Mutating a nanobody against a DUF4312 family protein from Erysipelotrichaceae

Target sequence: MEDRELLQEKDYEISIQSSGKSREEVYQNLFKQLRNDIHSHIEGYLVEMHVESMRLVHEEIEKFTKKFLFFFLPVEHTRFTATAVFRVRVVEILKERDN

Starting nanobody sequence: DVQLVESGGGLVQPGGSLRLSCAASGRTSSITWIGWFRQAPGKEREFVVAILKYGGTADAVSLEGRFTISRDNAKNTVYLQINSLRPEDTAVYYCASVNLGNGGIISGPETYDYWGQGTLVTVSS

Folding the sequences together gives this model.
Amino acid sequence: MEDRELLQEKDYEISIQSSGKSREEVYQNLFKQLRNDIHSHIEGYLVEMHVESMRLVHEEIEKFTKKFLFFFLPVEHTRFTATAVFRVRVVEILKERDN
Amino acid sequence: DVQLVESGGGLVQPGGSLRLSCAASGRTSSITWIGWFRQAPGKEREFVVAILKYGGTADAVSLEGRFTISRDNAKNTVYLQINSLRPEDTAVYYCASVNLGNGGIISGPETYDYWGQGTLVTVSS
Repeated sequence: MEDRELLQEKDYEISIQSSGKSREEVYQNLFKQLRNDIHSHIEGYLVEMHVESMRLVHEEIEKFTKKFLFFFLPVEHTRFTATAVFRVRVVEILKERDN
Repeated sequence: DVQLVESGGGLVQPGGSLRLSCAASGRTSSITWIGWFRQAPGKEREFVVAILKYGGTADAVSLEGRFTISRDNAKNTVYLQINSLRPEDTAVYYCASVNLGNGGIISGPETYDYWGQGTLVTVSS
């Protein structure tokens, strides 16, 4: 009987989009979303994840004003939205195959 | 539906350059990412590079930056510039689009909803 290697190392390019009230919050949310979602995006069972790069590929800044009901003073709100591409090296257990 | 048509393939010598085109038609407003993949004989389809429609790019680490993607949104066309061609670059090159959301594994073919027919690039030895 020959031994079988069940671990596989793969590189993934993963696009994540997130929003927040500041750039710092958006960058934190991007990484948080990567960690939360990685299991659903890879083919096998995650053993280890190494983030090799995080590159910002799109950013939008929206400014809008809200008025309070009995105050006529506008309050400016800012929403940052960004898309980043993560280069991730993963060690995973191959799913399956059979059985 | 989105239709993607690749063009620009052909026979080139090692060290040469080639520019591939991917023309998109149909519901092009739903496209978020356009990517290039390639498949050499007997091998699995391999990610090359992708571009976000209104943003930046992602590329495969192993290709050493020899592949550059660009876009002309007015023509709904994406270009792949291939420089310093090597015999191992011989493959059918496919254009593909993502139309469901802005994210996911853009290096994975399963992320892409529509595919072109491919254009053959042959690098003579």

Residues are numbered sequentially along each chain, not by an antibody scheme. All structures and outcomes here came from computation, and none was checked by experiment.

The site covered the target's strand from D11 to Q17, further strand residues R55, V57, H58, T83, V85 and R87, and helical residues Q33, D37 and H41. In the starting binder, CDR3 ran along the first of these strands, with G104, I106 and S107 forming backbone hydrogen bonds to target S15 and E13. W33 of CDR1 rested on target S15 and V85, while CDR2 met the other strands. Each round mutated the parent, meaning the best design so far.

Round 1 tested Y54N, which was predicted to bind about as well as the parent. This CDR2 residue hydrogen-bonded to target H58 through its backbone, and asparagine kept that bond, suggesting that the ring contributed little. The parent stayed.

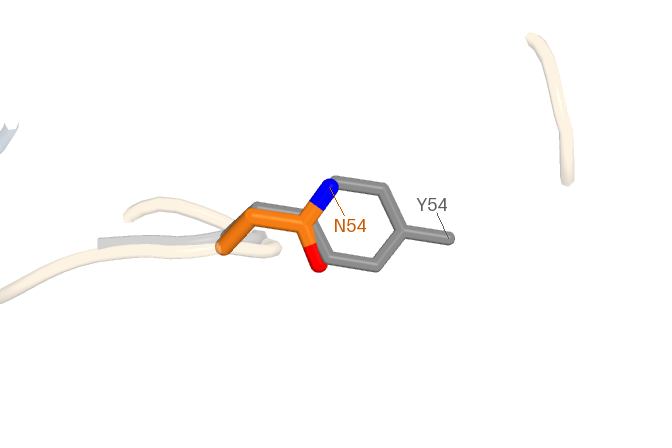
Y54N, with the old side chain in gray and the new in orange; target residues, blue in other close-ups, are too distant to appear. Here and below, any dashes link polar atoms that lie close in one sampled model; the description keeps to bonds found in a majority of the models.

In round 2, taking on W33S/I106S was expected to impair binding severely. Binder W33 and I106 had both lain against target S15 and V85, and I106 also against E13. With two small polar side chains there, the binder could not be placed reliably. This round could not separate the two effects, and both mutations were dropped.

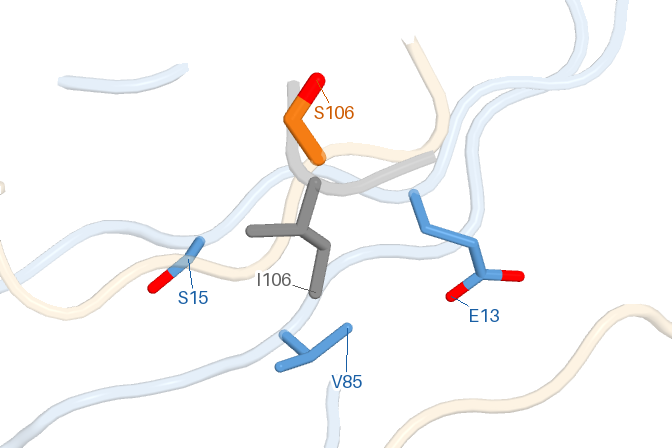
I106S laid onto the parent's pose, with target E13, S15 and V85.

With I106A alone, in round 3, the modelled binder appeared to bind far less tightly and had no dependable pose. Alanine can form the same backbone bond to target E13, so the likelier cause was the loss of isoleucine's bulk against target E13, S15 and V85. I106 was retained.

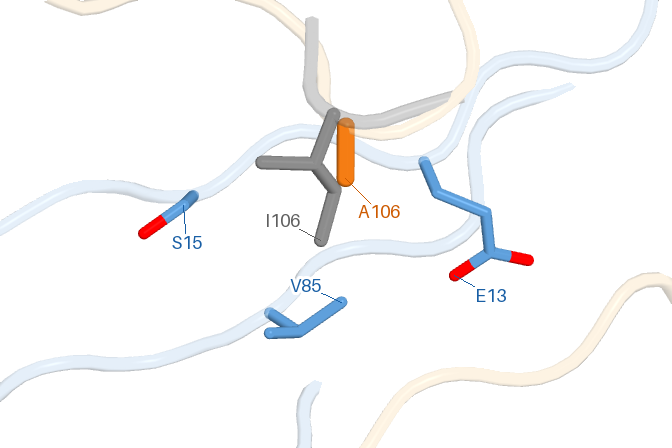
I106A laid onto the parent's pose, beside target E13, S15 and V85.

Carrying W33L, the binder of round 4 was predicted to bind like the parent. Leucine lost tryptophan's hydrogen bond to target S15 and made no lasting contact. Among other shifts, binder L52 reached target V85 and binder I106 reached target I14, which may have compensated. The mutation was not kept.

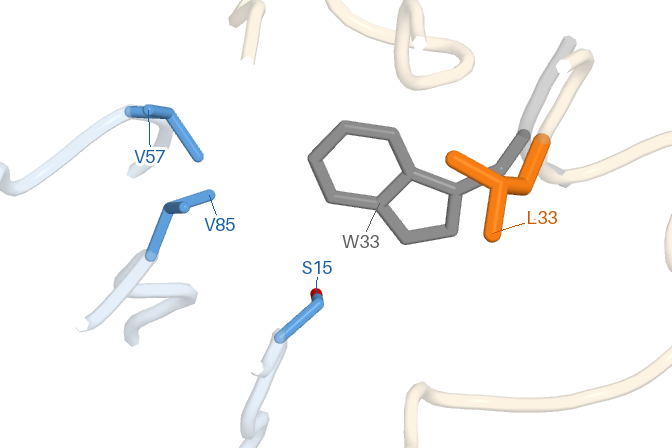
W33L with target S15, V57 and V85.

Round 5 flagged I31N as a predicted affinity gain. Isoleucine at this CDR1 position had made no consistent contact, whereas asparagine hydrogen-bonded to target Q17, plausibly because one amide suits another. Binder N102 gave up its side-chain contacts with Q17 and gained a backbone bond to target Q33. The variant became the parent.

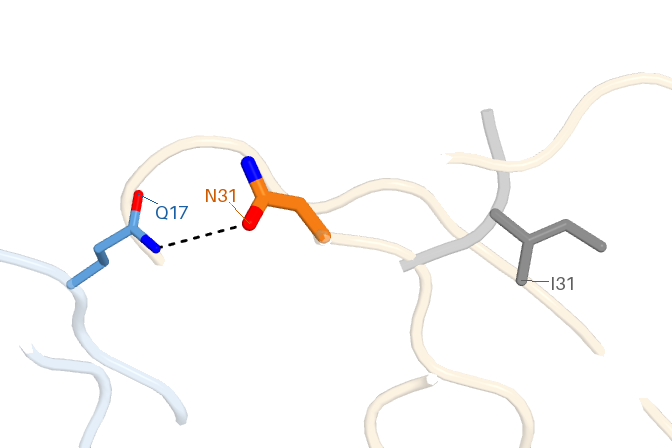
I31N and target Q17, with the old binder laid onto the new pose.

Next to this parent, the I105Y/S107L variant of round 6 was computed to bind far worse. Binder I105 had nestled among target Y12, I14 and H41, and binder S107 had bonded to the backbone of target E13 through both backbone and hydroxyl. Tyrosine may have been too large, and leucine has no hydroxyl, but no trustworthy pose emerged to support either explanation. The pair was discarded.

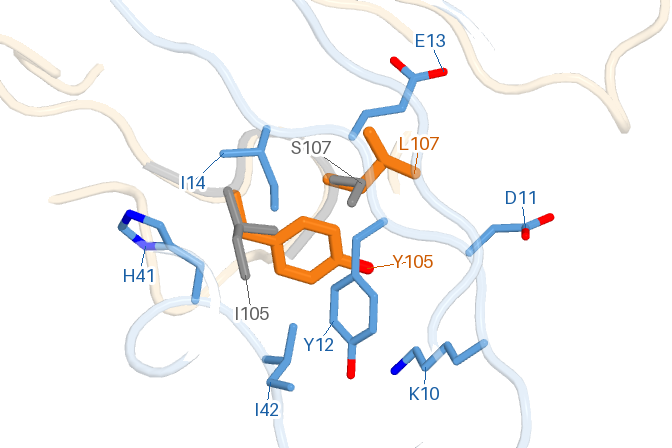
I105Y/S107L with target residues including Y12, E13, I14 and H41.

In round 7, adopting N102I was expected to leave binding about the same. In the parent, this residue bonded to target Q17 and Q33 through its backbone, and isoleucine did likewise, which probably made the amide dispensable. N102 stayed.

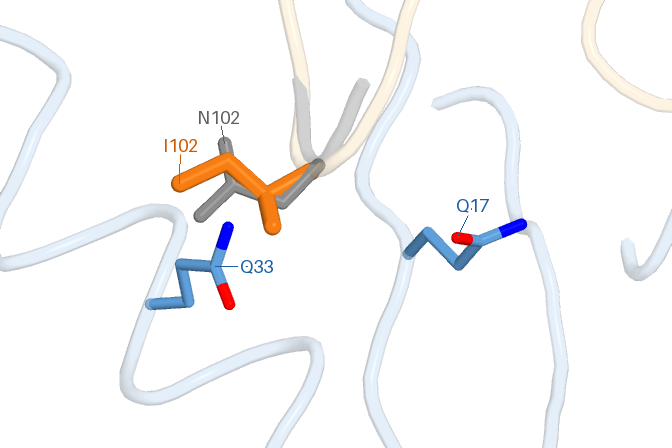
N102I with target Q17 and Q33.

With G103D, in round 8, the binder appeared in the model to hold about as tightly. Glycine had only grazed target S15 and I16. Aspartate pressed against target I16 and H41 and hydrogen-bonded to H41, but also brought its negative charge near target D37. Repulsion may have cancelled the benefit, and the parent was unchanged.

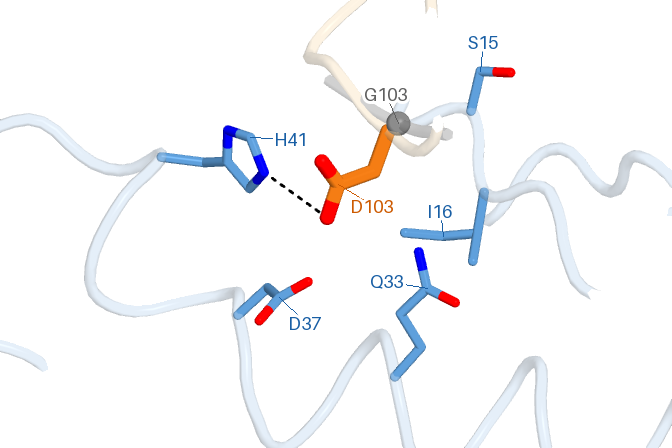
G103D with target S15, I16, Q33, D37 and H41.

Carrying N102T/G108L, the binder of round 9 was predicted to bind better than the parent. Threonine kept the backbone bonds to target Q17 and Q33 and added a side-chain bond to Q33. Leucine lay against target Y12 and E43, where glycine had held nothing, and binder I105 gained contact with target I42. Either mutation could have supplied the improvement, and both passed into the new parent.

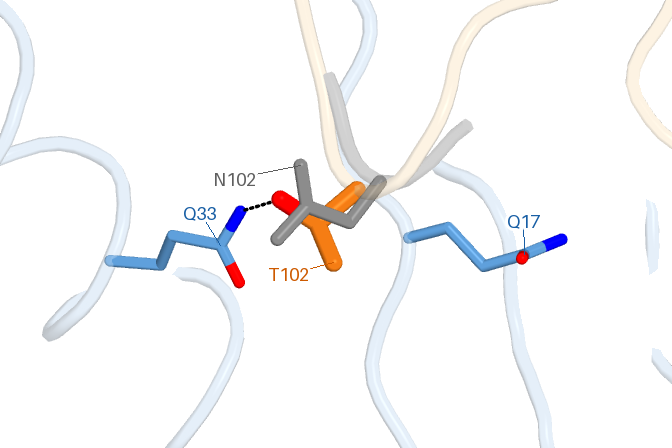
N102T with target Q17 and Q33.

Round 10 marked I106N as a large predicted loss of affinity, with no reliable placement of the binder. Asparagine is close to isoleucine in size but polar. Taken with the alanine and serine variants, this suggested that the surface formed by target E13 and V85 needed a side chain both bulky and nonpolar. The parent stood.

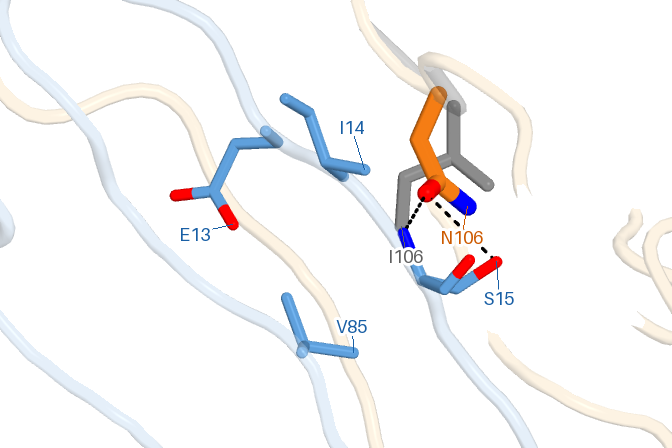
I106N with target E13, I14, S15 and V85.

Compared with the parent, the L52N/S107G variant of round 11 was modelled as binding far worse. Binder L52 had leaned on target T83, which asparagine only brushed, and glycine at 107 lost the hydrogen bonds to target E13. The CDR2 backbone bonds to target V57 and H58 also disappeared. Both loops seemed to loosen, though neither mutation could be blamed alone, and neither was kept.

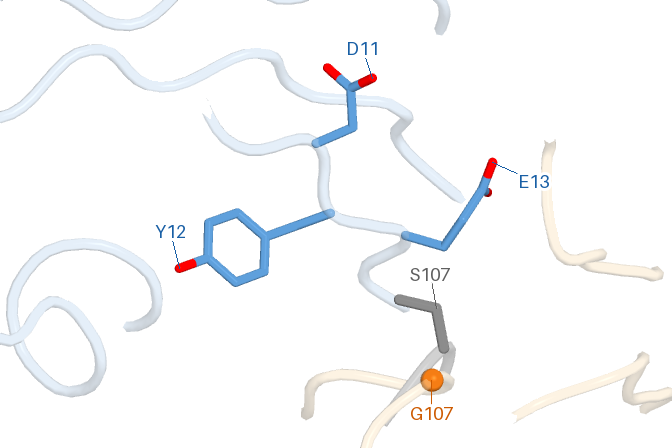
S107G with target D11, Y12 and E13.

In round 12, taking on L100G/T102N was expected to weaken binding greatly. Binder L100 had only skimmed target S15, so little direct contact was lost there, but asparagine at 102 lost threonine's bonds to target Q17 and Q33. Since asparagine had supported the backbone bonds in an earlier parent, the flexibility of glycine at 100 may have helped unsettle the loop. The pair was set aside.

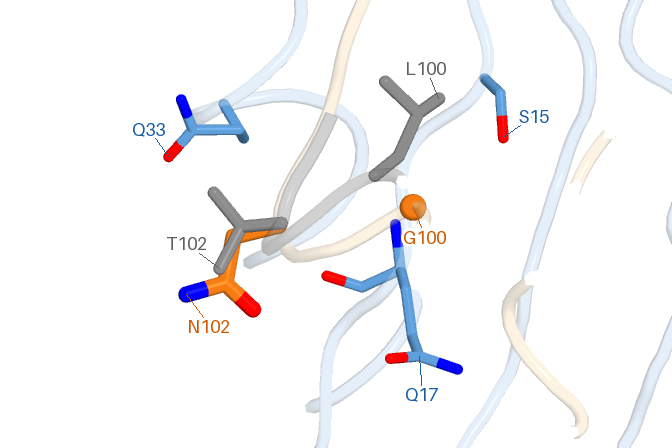
L100G/T102N with target S15, Q17 and Q33.

With N31I/T102S, in round 13, the computed binding appeared far weaker. Restoring isoleucine removed binder N31's contact with target Q17. Serine at 102 still touched Q17, but its backbone bonded to target S15 instead, and the bonds to target Q33 were gone. CDR2 also lost backbone bonds to target V57 and H58. The reversion undid an earlier gain, so serine's own share was uncertain. The parent remained.

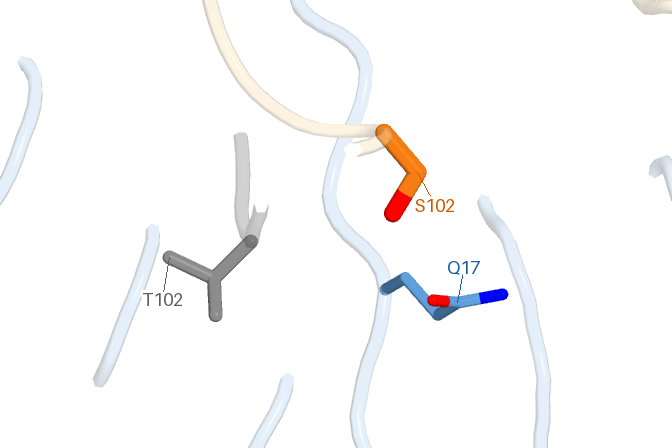
T102S and target Q17, with the old binder laid onto the new pose.

Carrying D59N, the binder of round 14 was predicted to bind much like the parent. Binder D59 had formed a salt bridge with target R87 in the starting design, but in this parent it merely brushed target E13. Removing the charge therefore probably cost little, and asparagine's backbone bond to R87 brought no clear gain. D59 was retained.

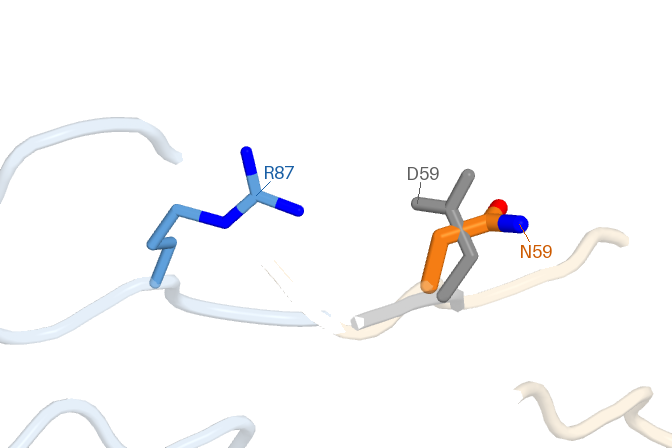
D59N with target R87.

Round 15 flagged G55F/G56F for a large drop in predicted affinity. Neither phenylalanine found a stable contact, and the backbone bonds from binder Y54, G56 and T57 to target H58, V57 and R55 were lost, despite new contacts nearby. The CDR2 turn may have needed glycine's small size or conformational freedom at one or both positions. Both glycines stayed.

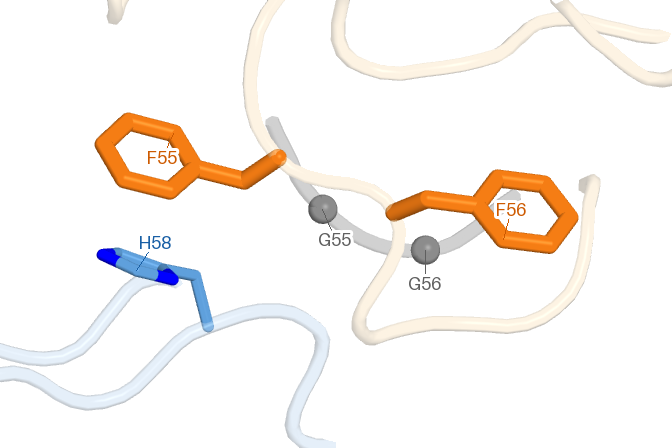
G55F/G56F and target H58, with the old binder laid onto the new pose.

Against the parent, the G56N/T57P variant of round 16 was predicted to bind worse. The mutated positions lost their backbone bonds to target V57 and R55, and binder S107 lost its backbone pairing with target E13. Proline lacks an amide hydrogen and asparagine is less flexible than glycine, so either could have disturbed the turn. The variant was dropped.

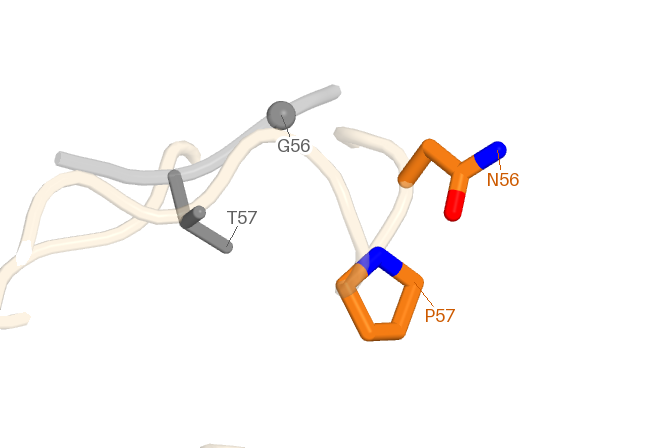
G56N/T57P, with the old binder laid onto the new pose and no target residue near enough to draw.

In round 17, taking on G103S was expected to enhance binding. Where glycine had made only glancing contacts, serine hydrogen-bonded to target D37 and H41 and sat against D37. Binder T102 lost its backbone bond to target Q33 and binder I105 its contact with target I42, while binder E110 no longer lay near the like charge of target E43. The comparison with aspartate suggested that a neutral hydroxyl could reach H41 while making D37 a partner instead of repelling it. The mutation was kept.

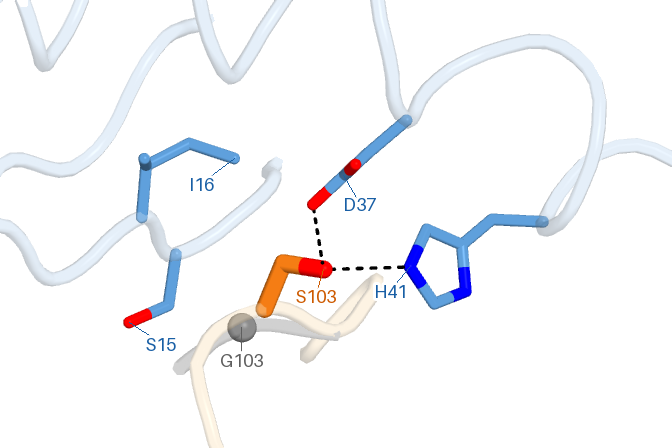
G103S with target S15, I16, D37 and H41.

The best design overall carried I31N/N102T/G103S/G108L. It was predicted to bind far better than the starting nanobody, and its interface was modelled with confidence.

Final sequence: DVQLVESGGGLVQPGGSLRLSCAASGRTSSNTWIGWFRQAPGKEREFVVAILKYGGTADAVSLEGRFTISRDNAKNTVYLQINSLRPEDTAVYYCASVNLGTSGIISLPETYDYWGQGTLVTVSS

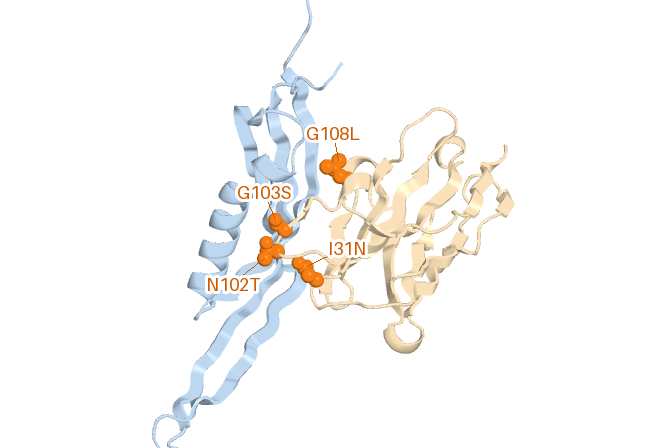
The final complex, with the target in pale blue, the binder in pale orange and the side chains that differ from the start as orange spheres.

The predictions favored a binder whose CDR3 backbone paired with target E13, S15 and Q17, anchored by a bulky nonpolar isoleucine at 106. Around that core they favored neutral polar side chains: asparagine at 31 facing target Q17, and serine at 103 facing target D37 and H41. Binder T102 and L108, meeting target Q33 and Y12, were favored as a pair. On the evidence of double mutations only, the predictions also supported keeping the binder's aliphatic L52, L100 and I105, the hydroxyl of S107, and the compact G55, G56 and T57 turn. Binder positions 33, 54 and 59 each tolerated a substitution. The changes to avoid were a small or polar residue at 106 and bulky or rigid replacements in the CDR2 turn, while a negative charge beside target D37 brought no predicted benefit.